# Substitutions in a minibinder against an archaeal DUF2383 protein

The target was a DUF2383 domain-containing protein from Archaea.

Target sequence: MGDLREDVVNDRGAIKKLQLLFPGYHGYRVNEDLRDADIYLKSELYKKMLGIIETLKQAEQALTSNGIFKNLERIGAVRSKIQAVAGEIKHHEAGYSGISPPIRIGKEKISALYDLDMKIYEGIVNLDSNVKNFLNSCISGNLDFSLLSAIENNIGDLKALNDSRDRILYGGV

Starting minibinder sequence: SREERRVRRQIRKFLRYVFPDDYDFYLELEAGQNLEILRKWYRELRRIYRRRRRRRRRRGGRR

The two are predicted to dock like this:
């Protein structure tokens, strides 16, 4: 369908990386539809987090198939926290769609928002990696429950990153 | 089988006590297991169940 071209992207770091990682995001940014781009990115981040929950369920299946019930309550709590943070990321209205008048938003705020979104993406990738490593430990029988602490820290970091969006948008203290 | 039904009934009792918030999820997993695996479930859940009951009795029975 139509030729989507990148006109001007004034943040060569986070924006470019997000566009490469999420091709549909590039299309919206080229057309400067900030609201649709924000909704699309957050939906993609949400989908990645739901995939992580499914990986944890596979770990629980592997553990119980071997009769191992240690830490399963803790894993369930982790799944619940991931679901909650994923919902917060998806429904955060202070994203790009809340940055309306050009006269109110400078390049520094726009750049900081893209940096934040990239940090959130990187946090999700780190969480996914730790959960996949945890699943592999469940399958191999070389159980490594220390990974749950890393996973819990990843979730806390993601929540803190997402909560900080309002500080960037509205100037802080 | 009769043994399988008895084992599943005991496992469900233990799951309600040990995993009340995820009971339905673990019921779904339990439904897909054969008797060999269910015996492992029974042994481990019974151990956890008895350990938690002993902790509760020690606290309630002391002083």
């Amino acid at each position: 369908m139509g030729d989507l071209r990148e006109d001007v992207v004034n943040d060569r770091g986070a924006i470019k990386k997000l566009q490469l990682l999420f091709p549909g995001y590039h299309g919206y940014r080229v057309n400067e539809d900030l609201r649709d781009a924000d909704i699309y990115l957050k939906s993609e981040l949400y989908k990645k987090m739901l995939g992580i929950i499914e990986t944890l369920k596979q770990a629980e299946q592997a553990l119980t198939s071997n009769g191992i019930f240690k830490n399963l309550e803790r894993i369930g709590a982790v799944r619940s926290k991931i679901q909650a943070v994923a919902g917060e990321i998806k429904h955060h209205e202070a994203g790009y769609s809340g940055i309306s008048p050009p006269i109110r938003i400078g390049k520094e705020k726009i750049s900081a928002l893209y940096d934040l979104d990239m940090k959130i993406y990187e946090g999700i990738v780190n969480l996914d990696s730790n959960v996949k490593n945890f699943l592999n430990s469940c399958i191999s029988g070389n159980l490594d429950f220390s990974l749950l602490s890393a996973i819990e820290n990843n979730i806390g970091d993601l929540k803190a990153l997402n909560d900080s969006r309002d500080r960037i948008l509205y100037g802080g203290v | 089988s009769r043994e399988e039904r008895r084992v599943r009934r005991q496992i469900r009792k233990f799951l309600r006590y040990v995993f009340p918030d995820d009971y339905d999820f673990y019921l779904e997993l339990e439904a897909g297991q054969n008797l060999e695996i269910l015996r492992k479930w029974y042994r481990e859940l019974r151990r956890i169940y008895r350990r938690r009951r002993r902790r509760r009795r020690r606290r309630g029975g002391r002083r």

All structures and outcomes described here are model-based predictions, and none has been tested by experiment.

## Trial 1: Lys40Gln

Lys40Gln was predicted to bind worse than the starting design, which served as the first baseline. Lys40, in the binder's third helix, had only grazed the target's Asn66 and Gly67. Glutamine is also polar, but it is shorter and uncharged. The variant could not be placed reliably on the target, and such faint original contacts did not explain the loss. Lysine was retained.

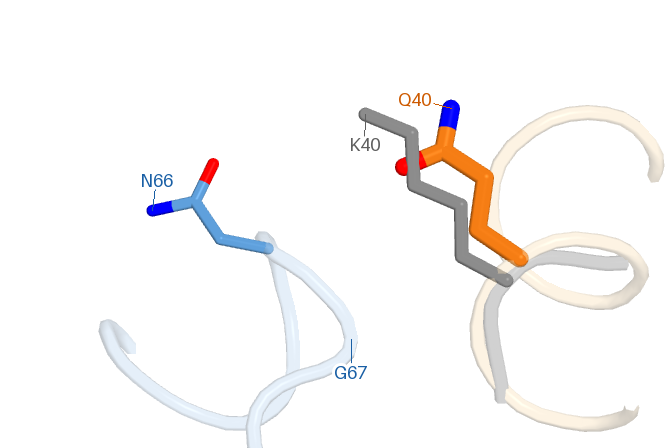
Lys40Gln is laid onto the baseline pose near target Asn66 and Gly67, with the old side chain gray, the new one orange and target residues blue. The close-ups each come from a single predicted structure, whose polar contacts are dashed; some don't hold up in repeat predictions, and the text doesn't count them.

## Trial 2: Val18Leu

With Val18Leu, the design was predicted to bind about as well as the baseline. Val18, in the binder's first helix, had made only glancing contact with target Glu73. Leucine added a carbon while preserving the hydrophobic character, a modest change for a peripheral position. No dependable binding arrangement emerged, and the substitution was not adopted.

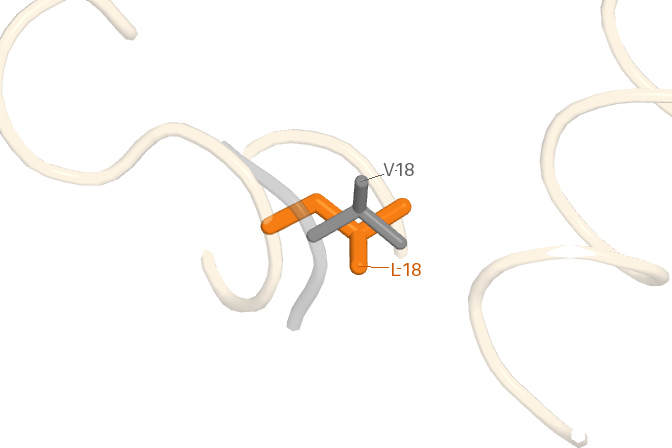
Val18Leu is shown in close-up, with no target residue near enough to be drawn.

## Trial 3: Leu45Val

Leu45Val left predicted binding essentially unchanged. In the baseline, Leu45 of the binder's third helix rested against Phe69, an aromatic residue in a target loop. Valine is hydrophobic too, but has less reach. Whether it still met the ring was unclear, because the variant's placement was uncertain. The starting design remained the baseline.

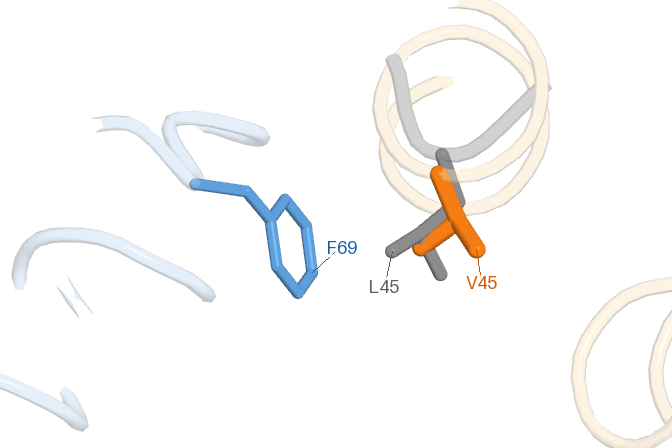
Leu45Val is superimposed on the baseline pose beside target Phe69.

## Trial 4: Asp21Glu + Phe25Arg

The pair Asp21Glu + Phe25Arg was predicted to bind far better. Binder position 21, in a loop, had no lasting target contact as either aspartate or glutamate. Phe25, in the binder's second helix, had lain against the target's Lys57 and Glu60, presenting a neutral ring to charged side chains. Arg25 preserved the packing against Lys57 and formed a salt bridge with Glu60, although it also approached the like charge of target Arg79.

Elsewhere, binder Ile37 gained contact with target Asn66, and binder Tyr26 lost its hydrogen bond to target Glu60. Arginine plausibly suited this patch because its long stem can pack while its tip pairs with an acid, but neither substitution was tested alone. Both entered the new baseline.

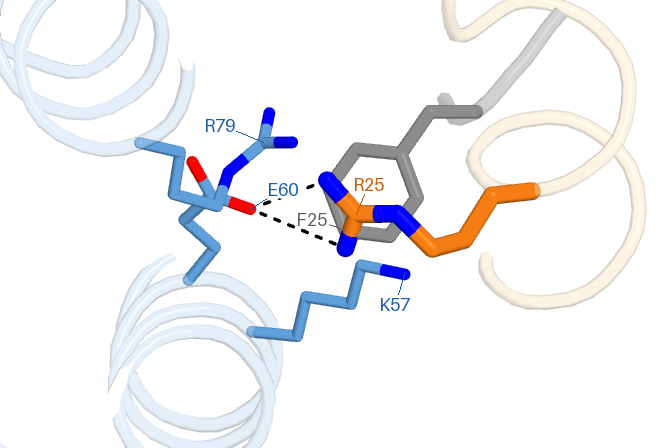
Phe25Arg is shown with target Lys57, Glu60 and Arg79.

## Trial 5: Gln33Arg

A variant carrying Gln33Arg was predicted to bind far worse than the new baseline. Gln33, in the loop between the binder's second and third helices, had just brushed target Thr64 and Ser65. These small, neutral residues offer no countercharge, so a bulky cation may have been hard to accommodate. Without a trustworthy model of the complex, that remained conjecture. Glutamine stayed.

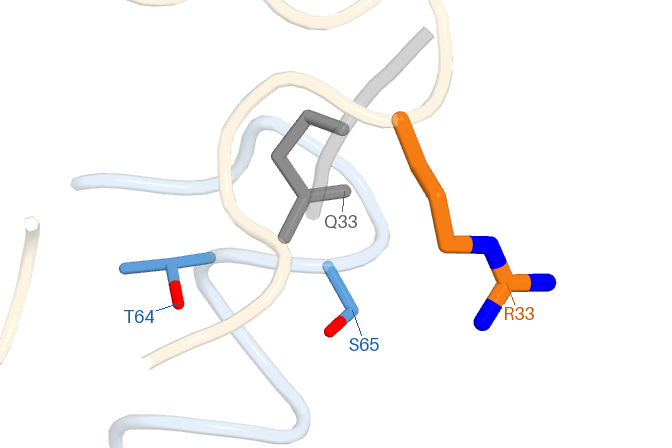
Gln33Arg is overlaid on the baseline pose next to target Thr64 and Ser65.

## Trial 6: Glu44Gln + Leu45Val

Glu44Gln + Leu45Val made predicted binding much worse. These neighbours in the binder's third helix had both pressed against target Phe69. One substitution removed a charge with little change in shape, while the other shortened a hydrophobic side chain. Looser packing around the ring was a possible cause, but the variant had no well-defined placement, and this trial could not separate the two effects. Neither was kept.

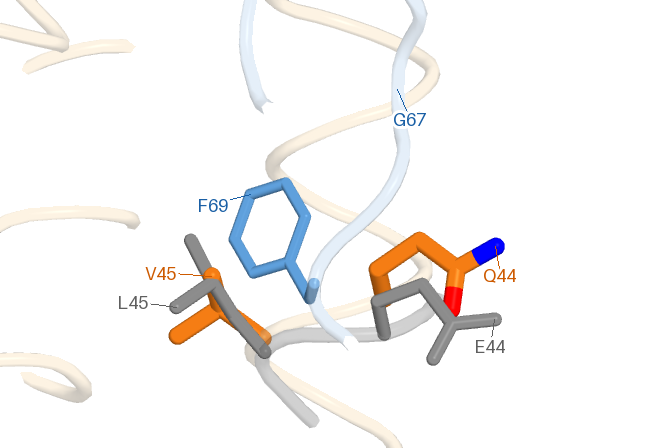
Glu44Gln + Leu45Val is shown beside target Gly67 and Phe69.

## Trial 7: Arg25Gln + Arg52Lys

The design with Arg25Gln + Arg52Lys was predicted to bind far worse and was discarded. Binder Arg25 had formed a salt bridge with target Glu60, and Arg52, in the binder's third helix, had done the same with target Glu73. Glutamine cannot form such an ion pair, whereas lysine keeps the charge but changes the reach and hydrogen-bonding geometry. Losing the charge at position 25 may have mattered, although the joint change and an uncertain pose left the cause open.

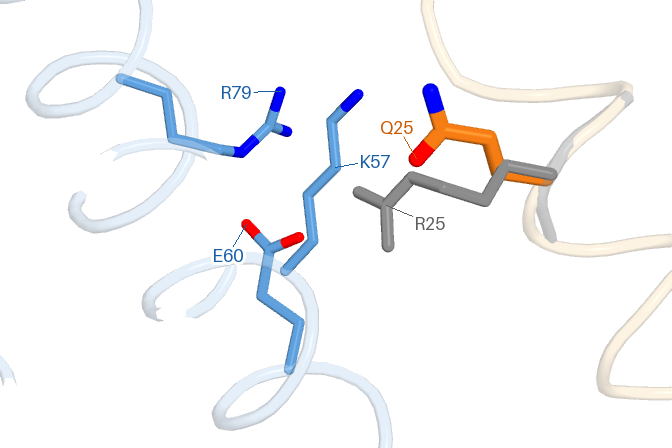
Arg25Gln is laid onto the baseline pose among target Lys57, Glu60 and Arg79.

## Trial 8: Leu45Val

Leu45Val, now made in the baseline containing Glu21 and Arg25, was predicted to bind far worse. Binder Leu45 had again been in contact with target Phe69, and no reliable complex was obtained with valine. Its shorter reach or lower helix propensity could have been responsible, and leucine was retained.

This substitution was therefore sufficient to cause a large loss without the Glu44Gln that accompanied it in trial 6. It had also been neutral in trial 3, so a substitution tolerated in one background could be costly in another.

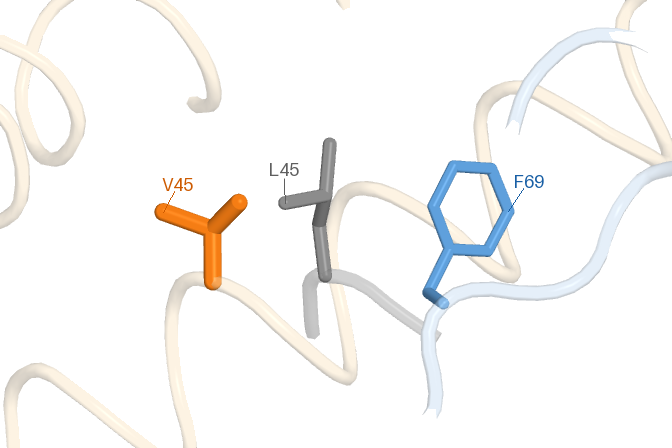
Leu45Val is shown next to target Phe69.

## Trial 9: Leu29Ile + Gln33His

Together, Leu29Ile + Gln33His gave a design predicted to bind worse. In the binder's second helix, isoleucine lay against target Gln61 as leucine had. In the following loop, His33 packed against target Ser65, where glutamine had only skimmed Thr64 and Ser65. Binder Tyr26 recovered its hydrogen bond to target Glu60, while binder Ile37 lost touch with target Asn66. These mixed changes offered no clear explanation, and the baseline stood.

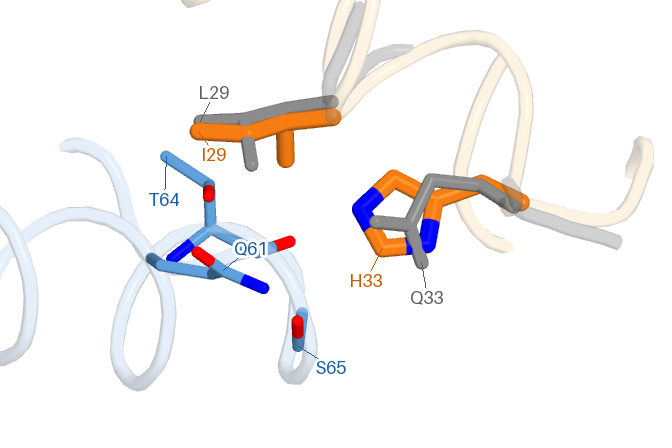
Leu29Ile + Gln33His is shown with target Gln61, Thr64 and Ser65.

## Trial 10: Asp22His

Asp22His was predicted to bind much worse. From its binder loop, Asp22 had formed a salt bridge with target Arg79. Histidine instead settled against target Gly76 and made hydrogen bonds to that residue's backbone and to target Ser80.

Other contacts shifted too. Binder Arg25 gained a hydrogen bond to the backbone of target Lys57, binder Tyr26 left target Thr64 to pack against and hydrogen-bond with Glu60, and binder Ile37 parted from target Asn66. The added hydrogen bonds apparently did not compensate for the lost ion pair and packing. Aspartate was kept.

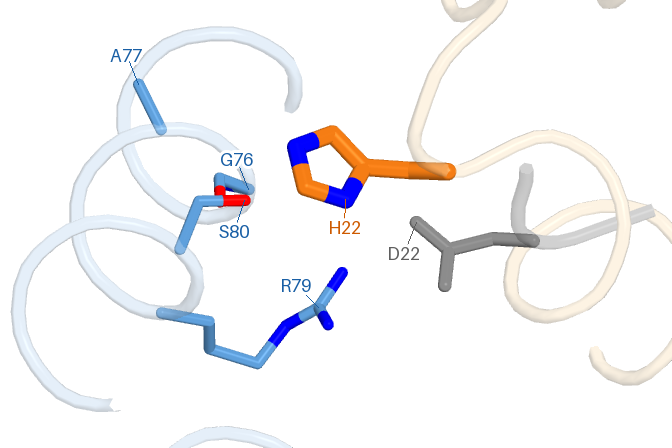
Asp22His is shown with target Gly76, Ala77, Arg79 and Ser80.

## Trial 11: Ile37Met

With Ile37Met, the binder was predicted to bind better. Ile37, in its third helix, had rested on target Ser65 and Asn66, and methionine kept the contact with Asn66. Farther along the helix, binder Ile48 came against target Glu73, while binder Phe19 lost its contact with target Phe69. Methionine is unbranched, more flexible than isoleucine and more favorable in a helix, so it may have let this helix settle more comfortably on the target. Met37 was carried forward in the baseline.

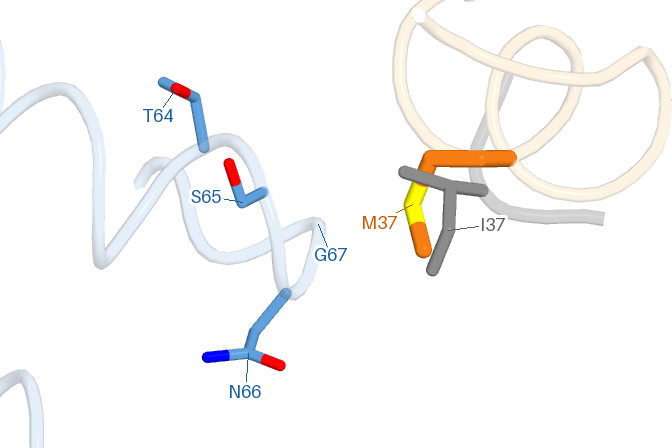
Ile37Met is shown alongside target Thr64, Ser65, Asn66 and Gly67.

## Trial 12: Arg25Asn + Gln33Asn

Predicted binding was far worse after Arg25Asn + Gln33Asn. Binder Arg25 had lain along target Lys57 and paired with Glu60, despite the nearby positive charges of Lys57 and Arg79. Binder Gln33 had scarcely reached target Ser65. Asparagine shortened both side chains and removed the charge at position 25. The result was consistent with a need for the salt bridge, but it came from a double substitution without a credible pose. Both changes were dropped.

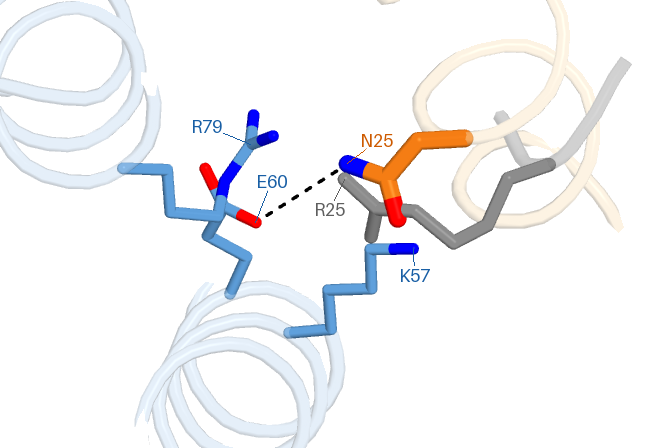
Arg25Asn is shown near target Lys57, Glu60 and Arg79.

## Trial 13: Leu45Met + Arg52His

The combination Leu45Met + Arg52His was predicted to bind far worse. In the baseline, binder Leu45 met target Phe69, and binder Arg52 both packed against target Glu73 and formed a salt bridge with it. Methionine offers a different hydrophobic shape, and histidine is shorter than arginine and mostly neutral. Either could have disturbed the third helix's fit, but the new contacts could not be established. The baseline was unchanged.

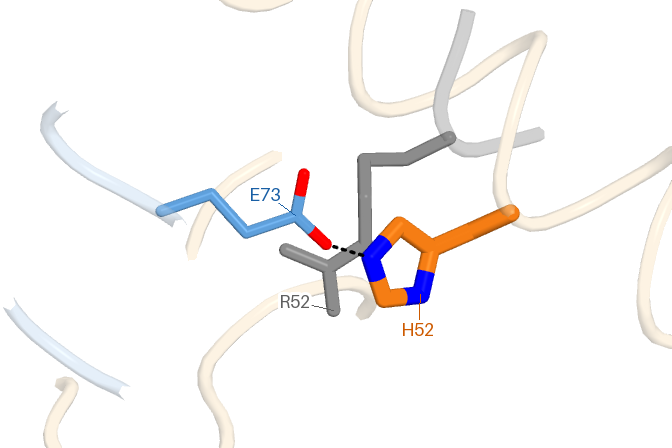
Arg52His is shown beside target Glu73.

## Trial 14: Phe19Met + Leu45Phe

Phe19Met + Leu45Phe was predicted to bind worse and was not adopted. Phe19, in the loop after the binder's first helix, had contacted target Leu72 and Glu73, whereas methionine reached only Leu72. Binder Phe45 maintained the contact with target Phe69 and extended to Leu72.

Binder Tyr26 regained its hydrogen bond to target Glu60 but left Thr64, binder Met37 left target Asn66, and binder Trp41 lost its hydrogen bond to the backbone of target Thr64. Moving aromatic bulk from one position to another may have shifted the binder enough to spoil these neighbouring interactions.

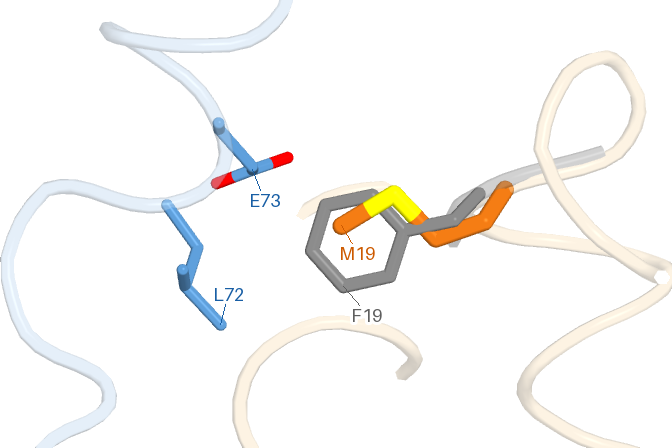
Phe19Met is shown with target Leu72 and Glu73.

## Trial 15: Leu29Val + Arg52Gln

The variant with Leu29Val + Arg52Gln was predicted to bind better. Binder Leu29 had packed only against target Gln61, while the smaller valine also met Thr64 and Ser65. At binder position 52, glutamine replaced arginine's packing and salt bridge to target Glu73 with a hydrogen bond.

Binder Arg25 also gained a hydrogen bond to target Gln61, and binder Tyr26 gained packing against target Glu60 and Leu72. Less bulk at position 29 may have allowed the second helix to sit closer, though the improvement could not be assigned to either substitution. A positive charge at position 52 was evidently dispensable in this setting. Both substitutions joined the baseline.

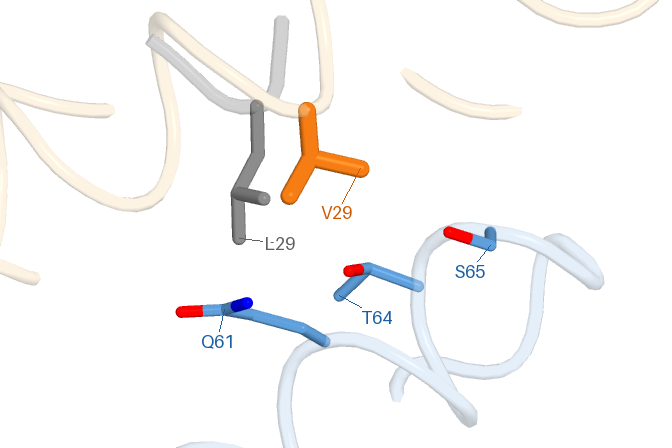
Leu29Val is shown next to target Gln61, Thr64 and Ser65.

## Trial 16: Phe19Tyr + Gln33Asn

Introducing Phe19Tyr + Gln33Asn produced a design predicted to bind far worse. Binder Phe19 had leaned on target Leu72 and Glu73, while binder Gln33 had touched target Ser65 only lightly. Tyrosine adds a hydroxyl that can be costly to bury without a partner, and asparagine might have altered the loop at position 33. The modelled complex was too uncertain to distinguish these possibilities, and neither change was kept.

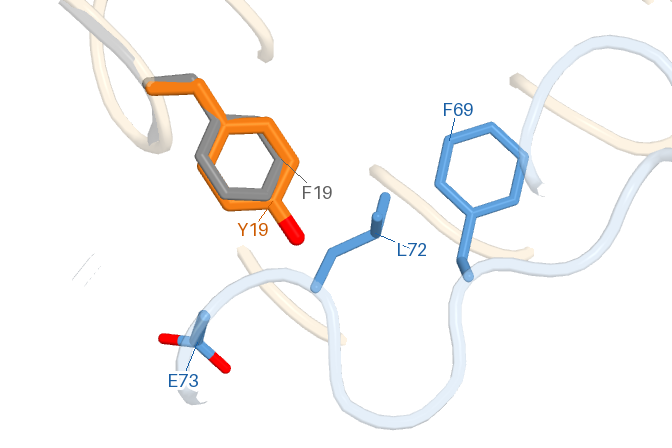
Phe19Tyr is overlaid on the baseline pose with target Phe69, Leu72 and Glu73.

## Trial 17: Arg12Glu + Arg47Pro

Arg12Glu + Arg47Pro was predicted to bind much worse. Neither position, in the binder's first and third helices respectively, had a persistent target contact before or after. Even so, binder Arg25 lost its hydrogen bond to target Gln61, and binder Met37 and Ile48 lost their packing against target Gly67 and Glu73 respectively. Binder Lys40 gained a hydrogen bond to the backbone of target Asn66.

Proline lacks the backbone amide hydrogen that a helix relies on, so distortion of the third helix was a reasonable inference. The charge reversal at position 12 may also have contributed. The pair was rejected.

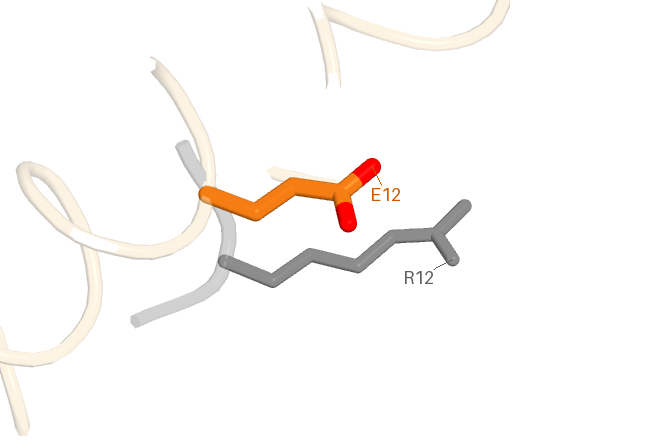
Arg12Glu is shown, with no target residue close enough to appear.

## Trial 18: Arg50Glu + Gly61Glu

The design carrying Arg50Glu + Gly61Glu was predicted to bind about the same as the baseline. Both positions lay in the binder's third helix, and neither engaged the target steadily with its old or new residue. The added negative charge was probably tolerated because it lay outside the interface and glutamate fits readily into helices. With no clear gain, the baseline was retained.

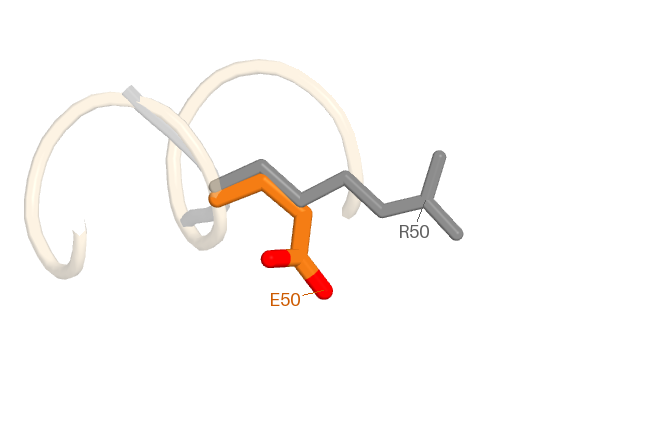
Arg50Glu is shown in close-up, with no target residue within drawing range.

## Trial 19: Phe19Tyr + Arg55Tyr

For Phe19Tyr + Arg55Tyr, the prediction was far worse binding, and the pair was set aside. Binder Phe19 had packed against target Leu72 and Glu73, whereas Arg55, in the binder's third helix, had no stable target contact. The variant could not be positioned with confidence. Phe19Tyr had now accompanied a large loss with two different partners, which suggested that its hydroxyl was poorly tolerated, although it was never tested alone.

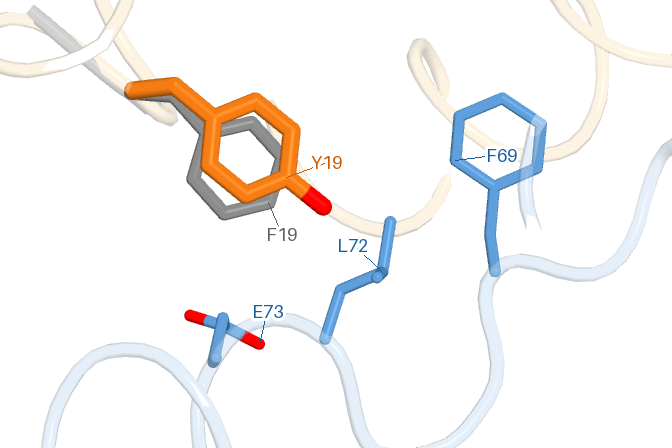
Phe19Tyr is superimposed on the baseline pose near target Phe69, Leu72 and Glu73.

## The final design

The best design overall was the one from trial 15, carrying Asp21Glu + Phe25Arg + Leu29Val + Ile37Met + Arg52Gln. It was predicted to bind far better than the starting design, and its interface was modelled with confidence.

Final minibinder sequence: SREERRVRRQIRKFLRYVFPEDYDRYLEVEAGQNLEMLRKWYRELRRIYRRQRRRRRRRGGRR

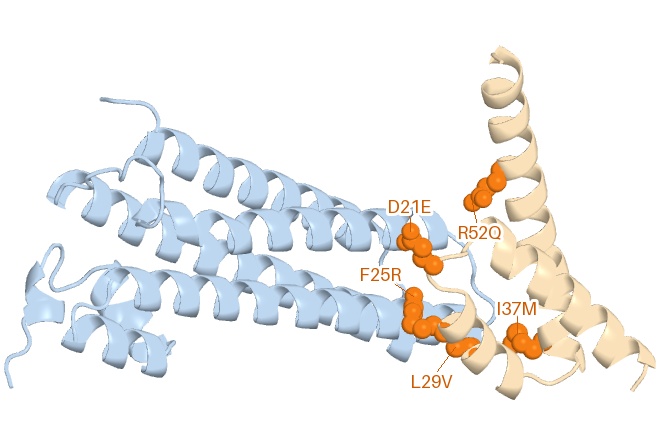
The whole final complex is shown with the target pale blue, the binder pale orange and the side chains that differ from the start as orange spheres.

## What this target wants from a binder

The predictions favored hydrophobic packing around the target's Thr64, Phe69 and Leu72. Binder Trp41, Glu44, Leu45 and Ile48 surrounded Phe69, with Trp41 also hydrogen-bonding to the backbone of Thr64, while the binder's aromatic Phe19 and Tyr26 covered Leu72. Leucine at position 45 and phenylalanine at position 19 were never improved upon, although only Leu45Val was examined alone.

On one flank, the models favored complementary charges: an acid at binder position 22 for target Arg79, and a long, positive arginine at position 25 for target Glu60. At target Glu73, neutral binder Gln52 supplied a hydrogen bond while binder Arg51 supplied a salt bridge. Flexible binder Met37 was favored against target Asn66 and Gly67, and compact Val29, introduced together with Gln52, fitted against target Gln61, Thr64 and Ser65.

The predictions argued against removing the charge at binder position 22 or, on the evidence of paired substitutions, at position 25. They also discouraged shortening Leu45 in the improved interface and probably adding a hydroxyl to Phe19 or placing proline within the third helix. Even lightly contacting binder residues called for care, since Lys40Gln and every variant that replaced Gln33 were predicted to bind worse.